Substitutions in a minibinder against mouse metalloproteinase inhibitor 1

A tryptophan on a strand near the C-terminus marked the site on mouse metalloproteinase inhibitor 1, among aromatic, aliphatic and polar residues. All structures and binding outcomes described here were computed, and none was measured experimentally.

Target sequence: CSCAPPHPQTAFCNSDLVIRAKFMGSPEINETTLYQRYKIKMTKMLKGFKAVGNAADIRYAYTPVMESLCGYAHKSQNRSEEFLITGRLRNGNLHISACSFLVPWRTLSPAQQRAFSKTYSAGCGVCTVFPCLSIPCKLESDTHCLWTDQVLVGSEDYQSRHFACLPRNPGLCTWRSLGAR

Starting 74-residue binder: MRIKRYLETNGERYEVTLEFPDSVSEERARELADEAVERAREKGMNYQEILRRILQFAKEHGAKFIGFRILELD

Co-folded model of the target and the binder:
């Protein structure tokens, strides 16, 4: 499986569901479909209310069995640990992959936690986190924010941890610091 | 050679780190790093505008842009 991790805002905006949930054990494998599902206990929905309704209880996360098809392999044995999970809906089911933004909730700073709860939403559909894959980079649009984490040595995940790409004026987006308290 | 510089504008402080090839003398690398910060100090520039300026400077002088971050203010 070959994919680059997205900026958290990109993951938020492109996902149908963003939830907080705990993984409740080993996956159930369907040998006929070659999909597996993890039983989860959702503790909070952060995005997806319109798609599934307020009363929805997301009880499973589906993923391919094969890692070559980007199947997610959950490695933690701690059933009490809460994860931020992003994913897509297919036939009413939550689907995740090895390429999904999926991390323990407690590893997110308070600013990042607020961003997933509120801040990133303001940039969806309006602003684009645009990857800089090699120097030099050009801004192709006033609604793009240059994402340089992949090219700056020693600054791994800096923009991913500290910034959201948000509208400043009509037709203009810029990086806004998440760490303002 | 890696060189750190700092700049302050609009109430925010920034740390810039550049790396120059070994063919560039220490004295010249320090001069270039000072110039990069001075070009980026324009009044009214925000984080993204400063970032763009330093990326362009790095291209012009064959430097690697190693790091750029806002230092927290108390």
């Amino acid at each position: 499986c070959s994919c680059a991790p997205p900026h958290p805002q990109t993951a938020f905006c492109n996902s149908d569901l963003v939830i907080r949930a705990k993984f409740m054990g080993s996956p159930e494998i369907n040998e006929t479909t070659l999909y597996q599902r993890y039983k989860i206990k959702m503790t909070k929905m952060l995005k997806g209310f319109k798609a599934v309704g307020n009363a929805a209880d997301i009880r499973y996360a589906y993923t391919p069995v094969m890692e070559s098809l980007c199947g997610y392999a959950h490695k933690s044995q701690n059933r009490s640990e809460e994860f931020l999970i992003t994913g897509r809906l297919r036939n009413g089911n939550l689907h995740i992959s090895a390429c999904s933004f999926l991390v323990p909730w407690r590893t997110l700073s308070p600013a990042q936690q607020r961003a997933f709860s509120k801040t990133y939403s303001a940039g969806c559909g309006v602003c684009t986190v645009f990857p800089c894959l090699s120097i030099p980079c050009k801004l192709e649009s006033d609604t793009h924010c240059l994402w340089t984490d992949q090219v700056l040595v020693g600054s791994e995940d800096y923009q991913s941890r500290h910034f959201a790409c948000l509208p400043r004026n009509p037709g203009l987006c810029t990086w806004r610091s998440l760490g303002a308290r | 050679m890696r060189i750190k510089r700092y700049l302050e504008t609009n109430g925010e402080r920034y740390e810039v780190t550049l790396e120059f090839p070994d063919s560039v003398s220490e004295e010249r690398a320090r001069e270039l790093a000072d110039e990069a910060v001075e070009r980026a100090r324009e009044k009214g520039m925000n984080y993204q505008e400063i970032l763009r300026r330093i990326l362009q400077f790095a291209k012009e002088h064959g430097a690697k842009f190693i790091g750029f971050r806002i230092l927290e203010l108390d």

Each variant was made from the best design so far, called the parent, and compared with it.

E27S+E35R replaced two glutamates in the binder's first helix. Their contacts were unknown, because the starting design could not be placed reliably on the target. For predicted binding, the pair was detrimental. It made the binder more positive, but the placement stayed uncertain and offered no explanation.

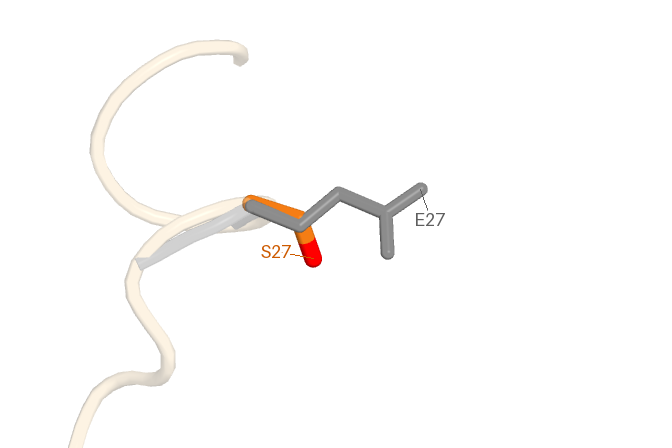
E27S is shown with the old binder overlaid on the new pose, the old side chain gray and the new one orange; target residues, blue in other close-ups, are too distant to appear. Throughout, dashed lines are the polar contacts of just the one model drawn; the discussion ignores those that don't recur across predictions.

G67R put a long, charged side chain on the binder's third strand, where glycine had no assignable contacts. The substitution tended to leave predicted binding alone and was not kept. Arginine generally suits strands better than glycine does, but no dependable pose resulted.

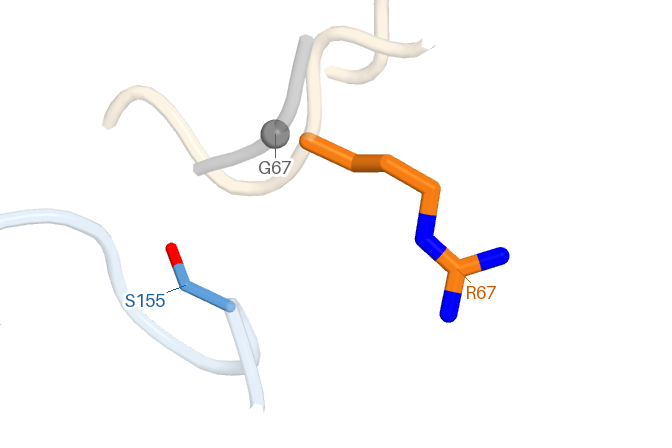
G67R is shown with target Ser155.

Q48L+L51Q swapped a polar and a hydrophobic residue in the binder's second helix, neither with a known partner. The swap was expected to weaken binding. It may have disturbed the pattern of polarity along the helix, although neither substitution could be singled out.

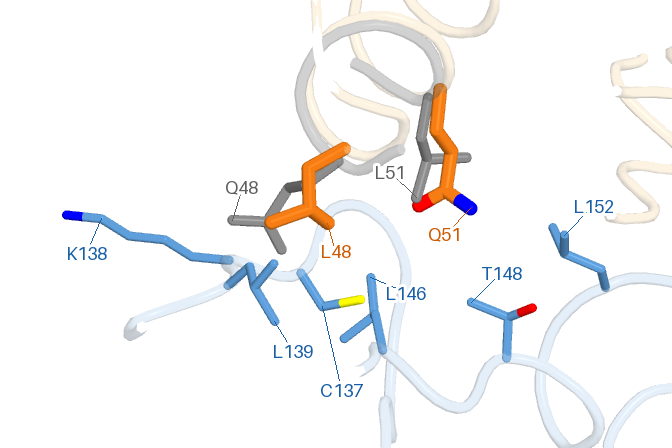
Q48L+L51Q is overlaid on the old binder, with target Cys137, Lys138, Leu139, Leu146, Thr148 and Leu152.

I66F exchanged a third-strand isoleucine, whose contacts were unresolved, for an aromatic residue. For modelled binding, the change was neutral, and the parent was retained. The pose remained too uncertain to say what the ring touched.

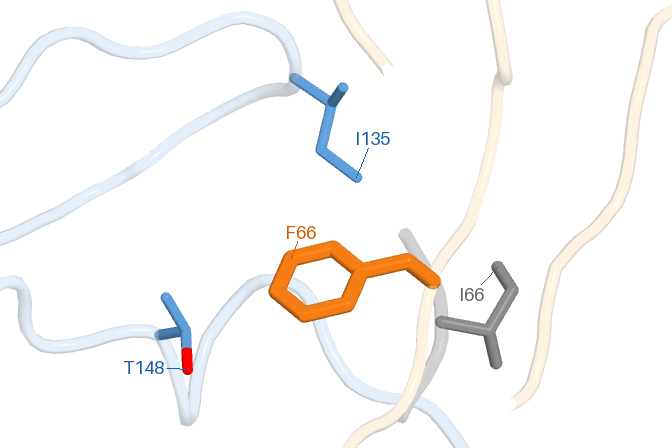
I66F is overlaid on the old binder, with target Ile135 and Thr148.

I66L replaced the same isoleucine with its isomer. This tended to worsen predicted binding. No reliable contacts accounted for the result, though leucine lacks both the beta-branching and the aromatic ring that often suit strands.

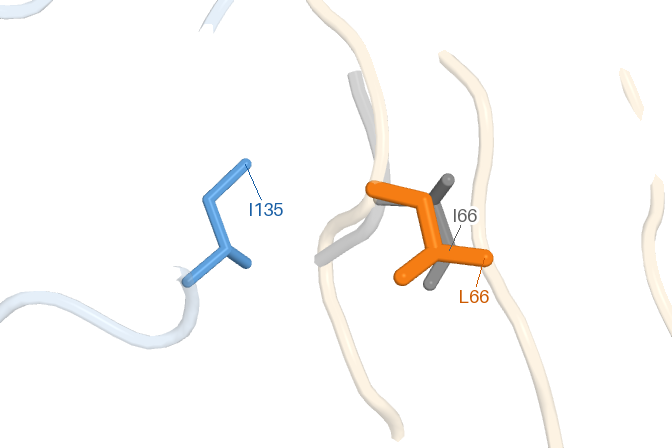
I66L is overlaid on the old binder, with target Ile135.

R69I removed a positive charge, also without an established partner, farther along the third strand. It was expected to weaken binding. Isoleucine favors strands, so the arginine's reach or polarity may have mattered more, but no settled pose supported that inference.

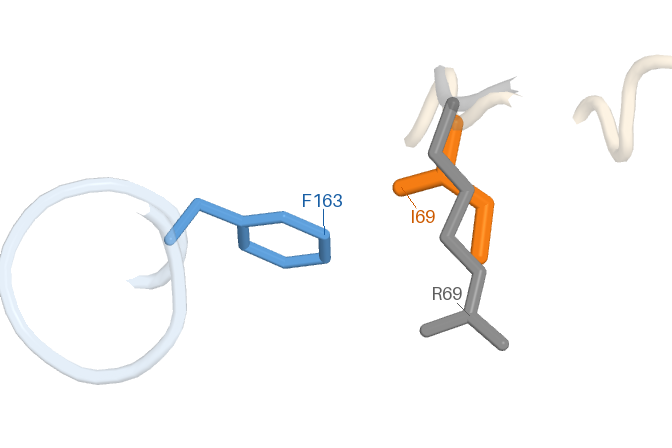
R69I is overlaid on the old binder, with target Phe163.

L55A+I66R shortened a second-helix leucine and put a charge at binder position 66; neither original residue had defined contacts. For predicted binding, the combination was detrimental. Lost hydrophobic surface at either position was a possible cause.

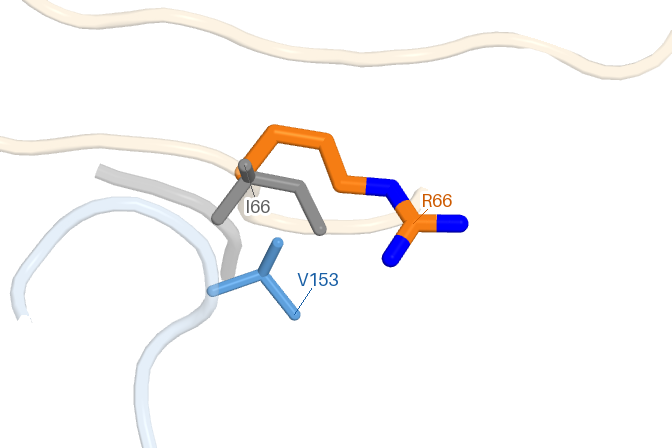
I66R is shown with target Val153.

L55I changed only the branching of that helical leucine. It tended to worsen modelled binding. The complex was again poorly defined, but both variants at this position were consistent with a preference for leucine's shape.

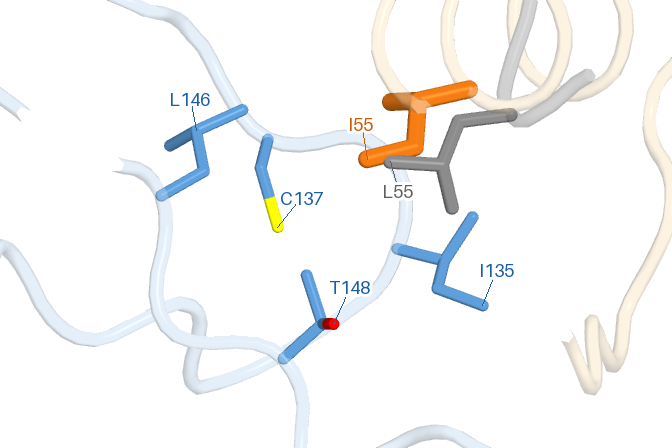
L55I is shown with target Ile135, Cys137, Leu146 and Thr148.

N46H+I66W introduced rings at a binder loop asparagine and at the strand isoleucine, whose partners were still unknown. The pair was expected to weaken binding. Tryptophan may have been too bulky, but its effect could not be separated from the histidine's. The starting design remained the parent.

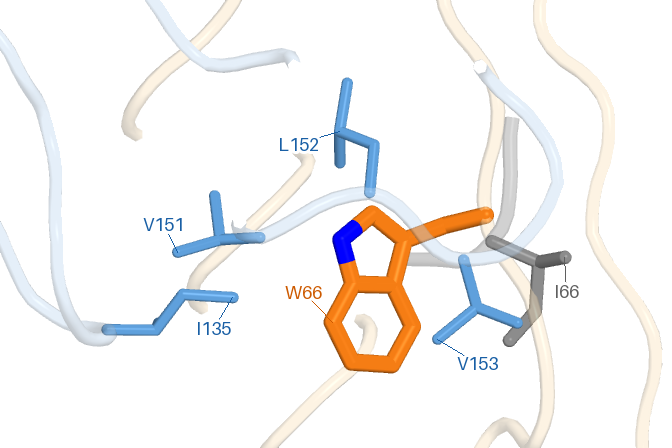
I66W is shown with target Ile135, Val151, Leu152 and Val153.

F65L+G67R replaced a third-strand phenylalanine and revisited the nearby glycine, neither having assignable contacts. For predicted binding, the pair was strongly beneficial, and this variant became the parent. The binder now had a well-defined pose, in which its Leu65 packed against target Leu152 while its Arg67 made no consistent target contact. Since G67R alone had been neutral, F65L probably drove the gain, although cooperation between the two remained possible. The smaller aliphatic side chain may have fitted against the target leucine better than a rigid ring.

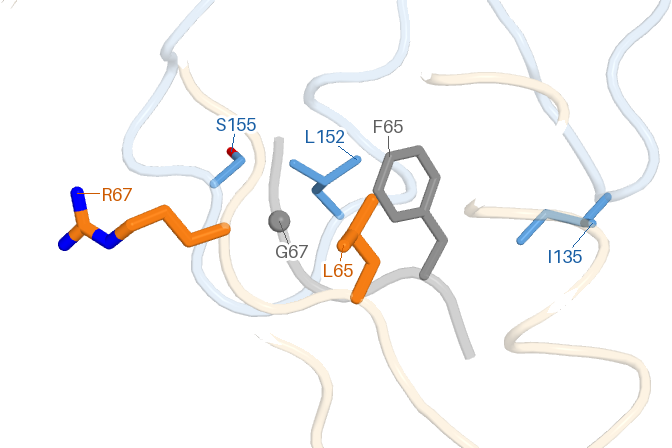
F65L+G67R is shown with target Ile135, Leu152 and Ser155.

R52F+L73T altered two contacting residues. Binder Arg52, in the second helix, had hydrogen-bonded to the backbone of target Cys137 and rested against Leu146, while binder Leu73, in the terminal loop, had lain against target Tyr158 and Phe163. The pair tended to worsen predicted binding severely and was dropped. The binder could no longer be placed reliably. Threonine may have been too small and polar for the aromatic patch, or phenylalanine too bulky at position 52.

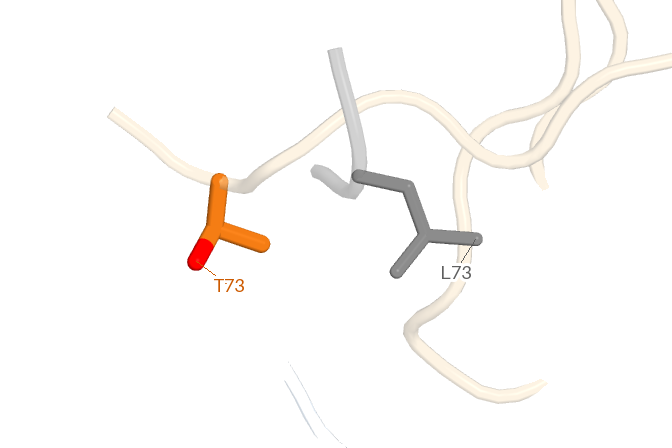
L73T is overlaid on the old binder, with no target residue near enough to draw.

N46D put a negative charge in the loop before the binder's second helix, where asparagine had no persistent target contact. For modelled binding, it was neutral and was not carried forward. Binder Asp46 formed a salt bridge with target Arg168, but losses elsewhere may have offset it. Binder Gln48 lost its hydrogen bond to target Trp175, and binder Leu51 and Leu55 lost their packing against target Thr148 and Leu152, respectively. Binder Arg69 also approached the like charge of target Arg161.

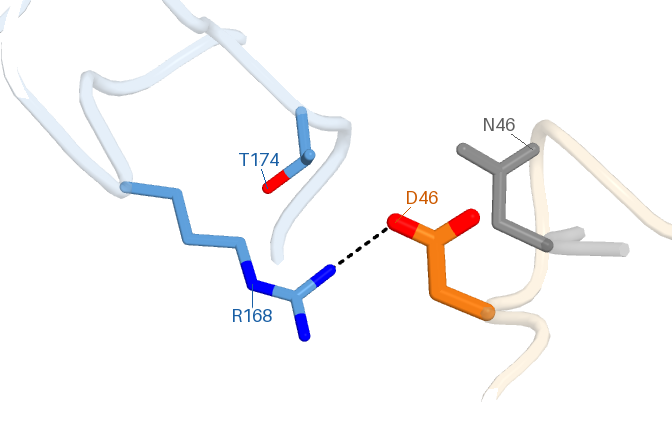
N46D is shown with target Arg168 and Thr174.

R52V put a small hydrophobic residue in place of the arginine that had touched target Cys137 and Leu146. It was expected to improve binding greatly, and the variant became the parent. Val52 packed against target Leu139, binder Gln48 gained a hydrogen bond to the backbone of target His144, and the backbone of binder Leu73 gained one to target His162. A compact side chain probably let the helix seat better on this hydrophobic surface. The gain came although binder Leu55 parted from target Leu152, binder Lys59 lost its hydrogen bond and packing with target Ile135, and binder Arg69 neared target Arg161.

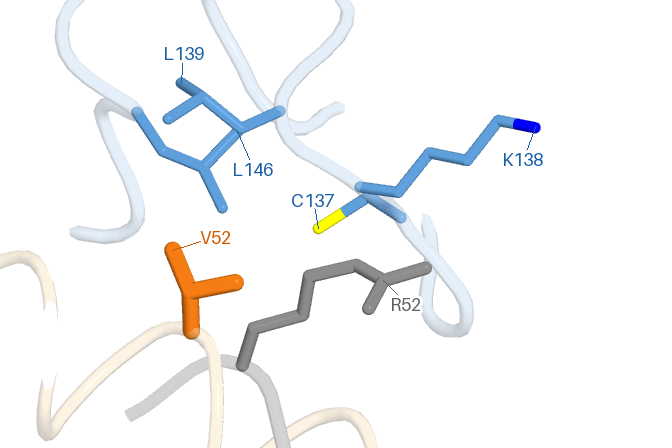
R52V is shown with target Cys137, Lys138, Leu139 and Leu146.

T9V+I70L changed the binder's first and third strands. Thr9 had no regular target contact, whereas Ile70 had packed against target Phe163 and hydrogen-bonded through its backbone to target Tyr158. For predicted binding, the pair was slightly beneficial, and both substitutions were kept. Val9 likewise had no regular partner. Leu70 retained the backbone bond but lost the packing, and binder Leu73 lost its bond to target His162. These contacts did not explain the gain, which could not be assigned to either substitution.

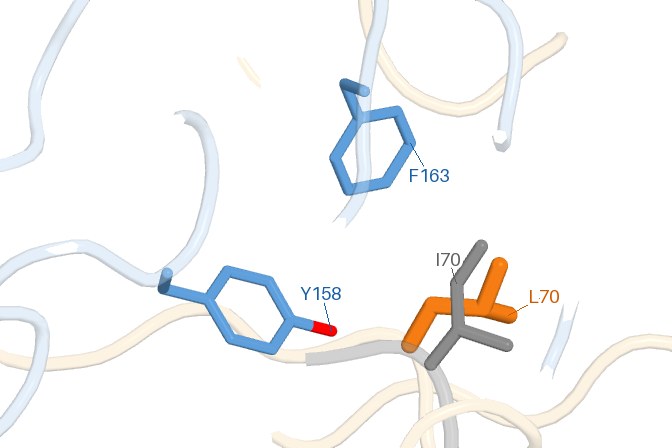
I70L is shown with target Tyr158 and Phe163.

A63E+F68M replaced a binder loop alanine with no lasting target contact and a third-strand phenylalanine that only grazed target Leu152 and Tyr158. The pair tended to worsen predicted binding sharply, and the parent stood. No reliable pose remained. Because the original residues touched the target so little, one or both may instead have supported the binder's fold.

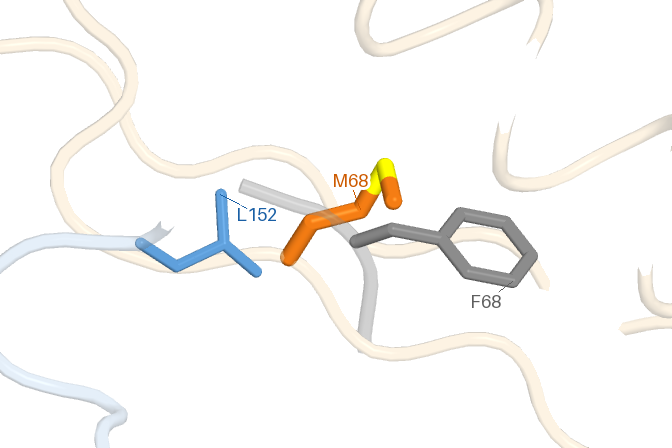
F68M is shown with target Leu152.

The best design overall carried T9V+R52V+F65L+G67R+I70L. It was predicted to bind far better than the starting design, with a confidently modelled interface.

Final binder: MRIKRYLEVNGERYEVTLEFPDSVSEERARELADEAVERAREKGMNYQEILVRILQFAKEHGAKLIRFRLLELD

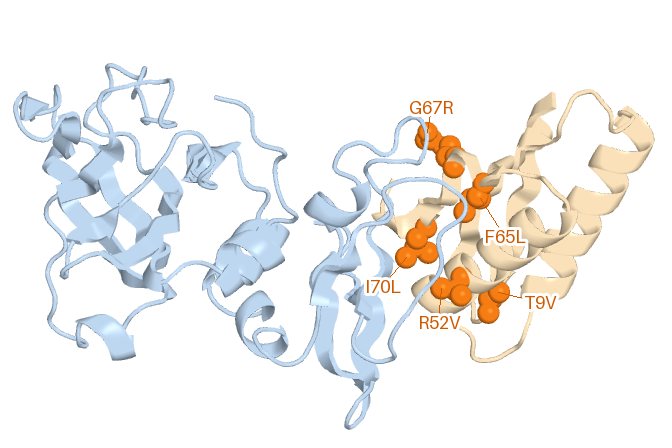
The final complex is shown with the target pale blue, the binder pale orange and the side chains that differ from the start as orange spheres.

The predictions favored a binder that met this target with its second helix and third strand. On the helix, aromatic Tyr47 lay against target Phe163 and Trp175 and hydrogen-bonded to Gln159. Polar binder Gln48 bonded to target Trp175 and the backbones of His144 and Leu146. Acidic binder Glu49 paired with target Arg168, binder Lys59 rested against target Pro136, and binder Asn46, just before the helix, bonded to target Thr174. Positions 47, 49 and 59 were never varied, so their roles rested on modelled contacts alone.

The clearest predicted preferences were for compact aliphatic side chains: valine at binder position 52 against target Leu139, and leucine at 65 against target Leu152. The strand also bonded through the backbones of Ile66 and Leu70 to target Val153 and Tyr158, respectively. Binder Arg69 reached the backbone of target Gly154 despite the nearby positive charge, and hydrophobic binder Leu73 covered target His162 and Phe163. The predictions disfavored isoleucine at binder positions 55 and 69 and leucine at 66. Less certainly, because these substitutions came in pairs, they argued against a ring at 52, a small polar residue at 73, and replacing binder Gln48, Ala63 or Phe68.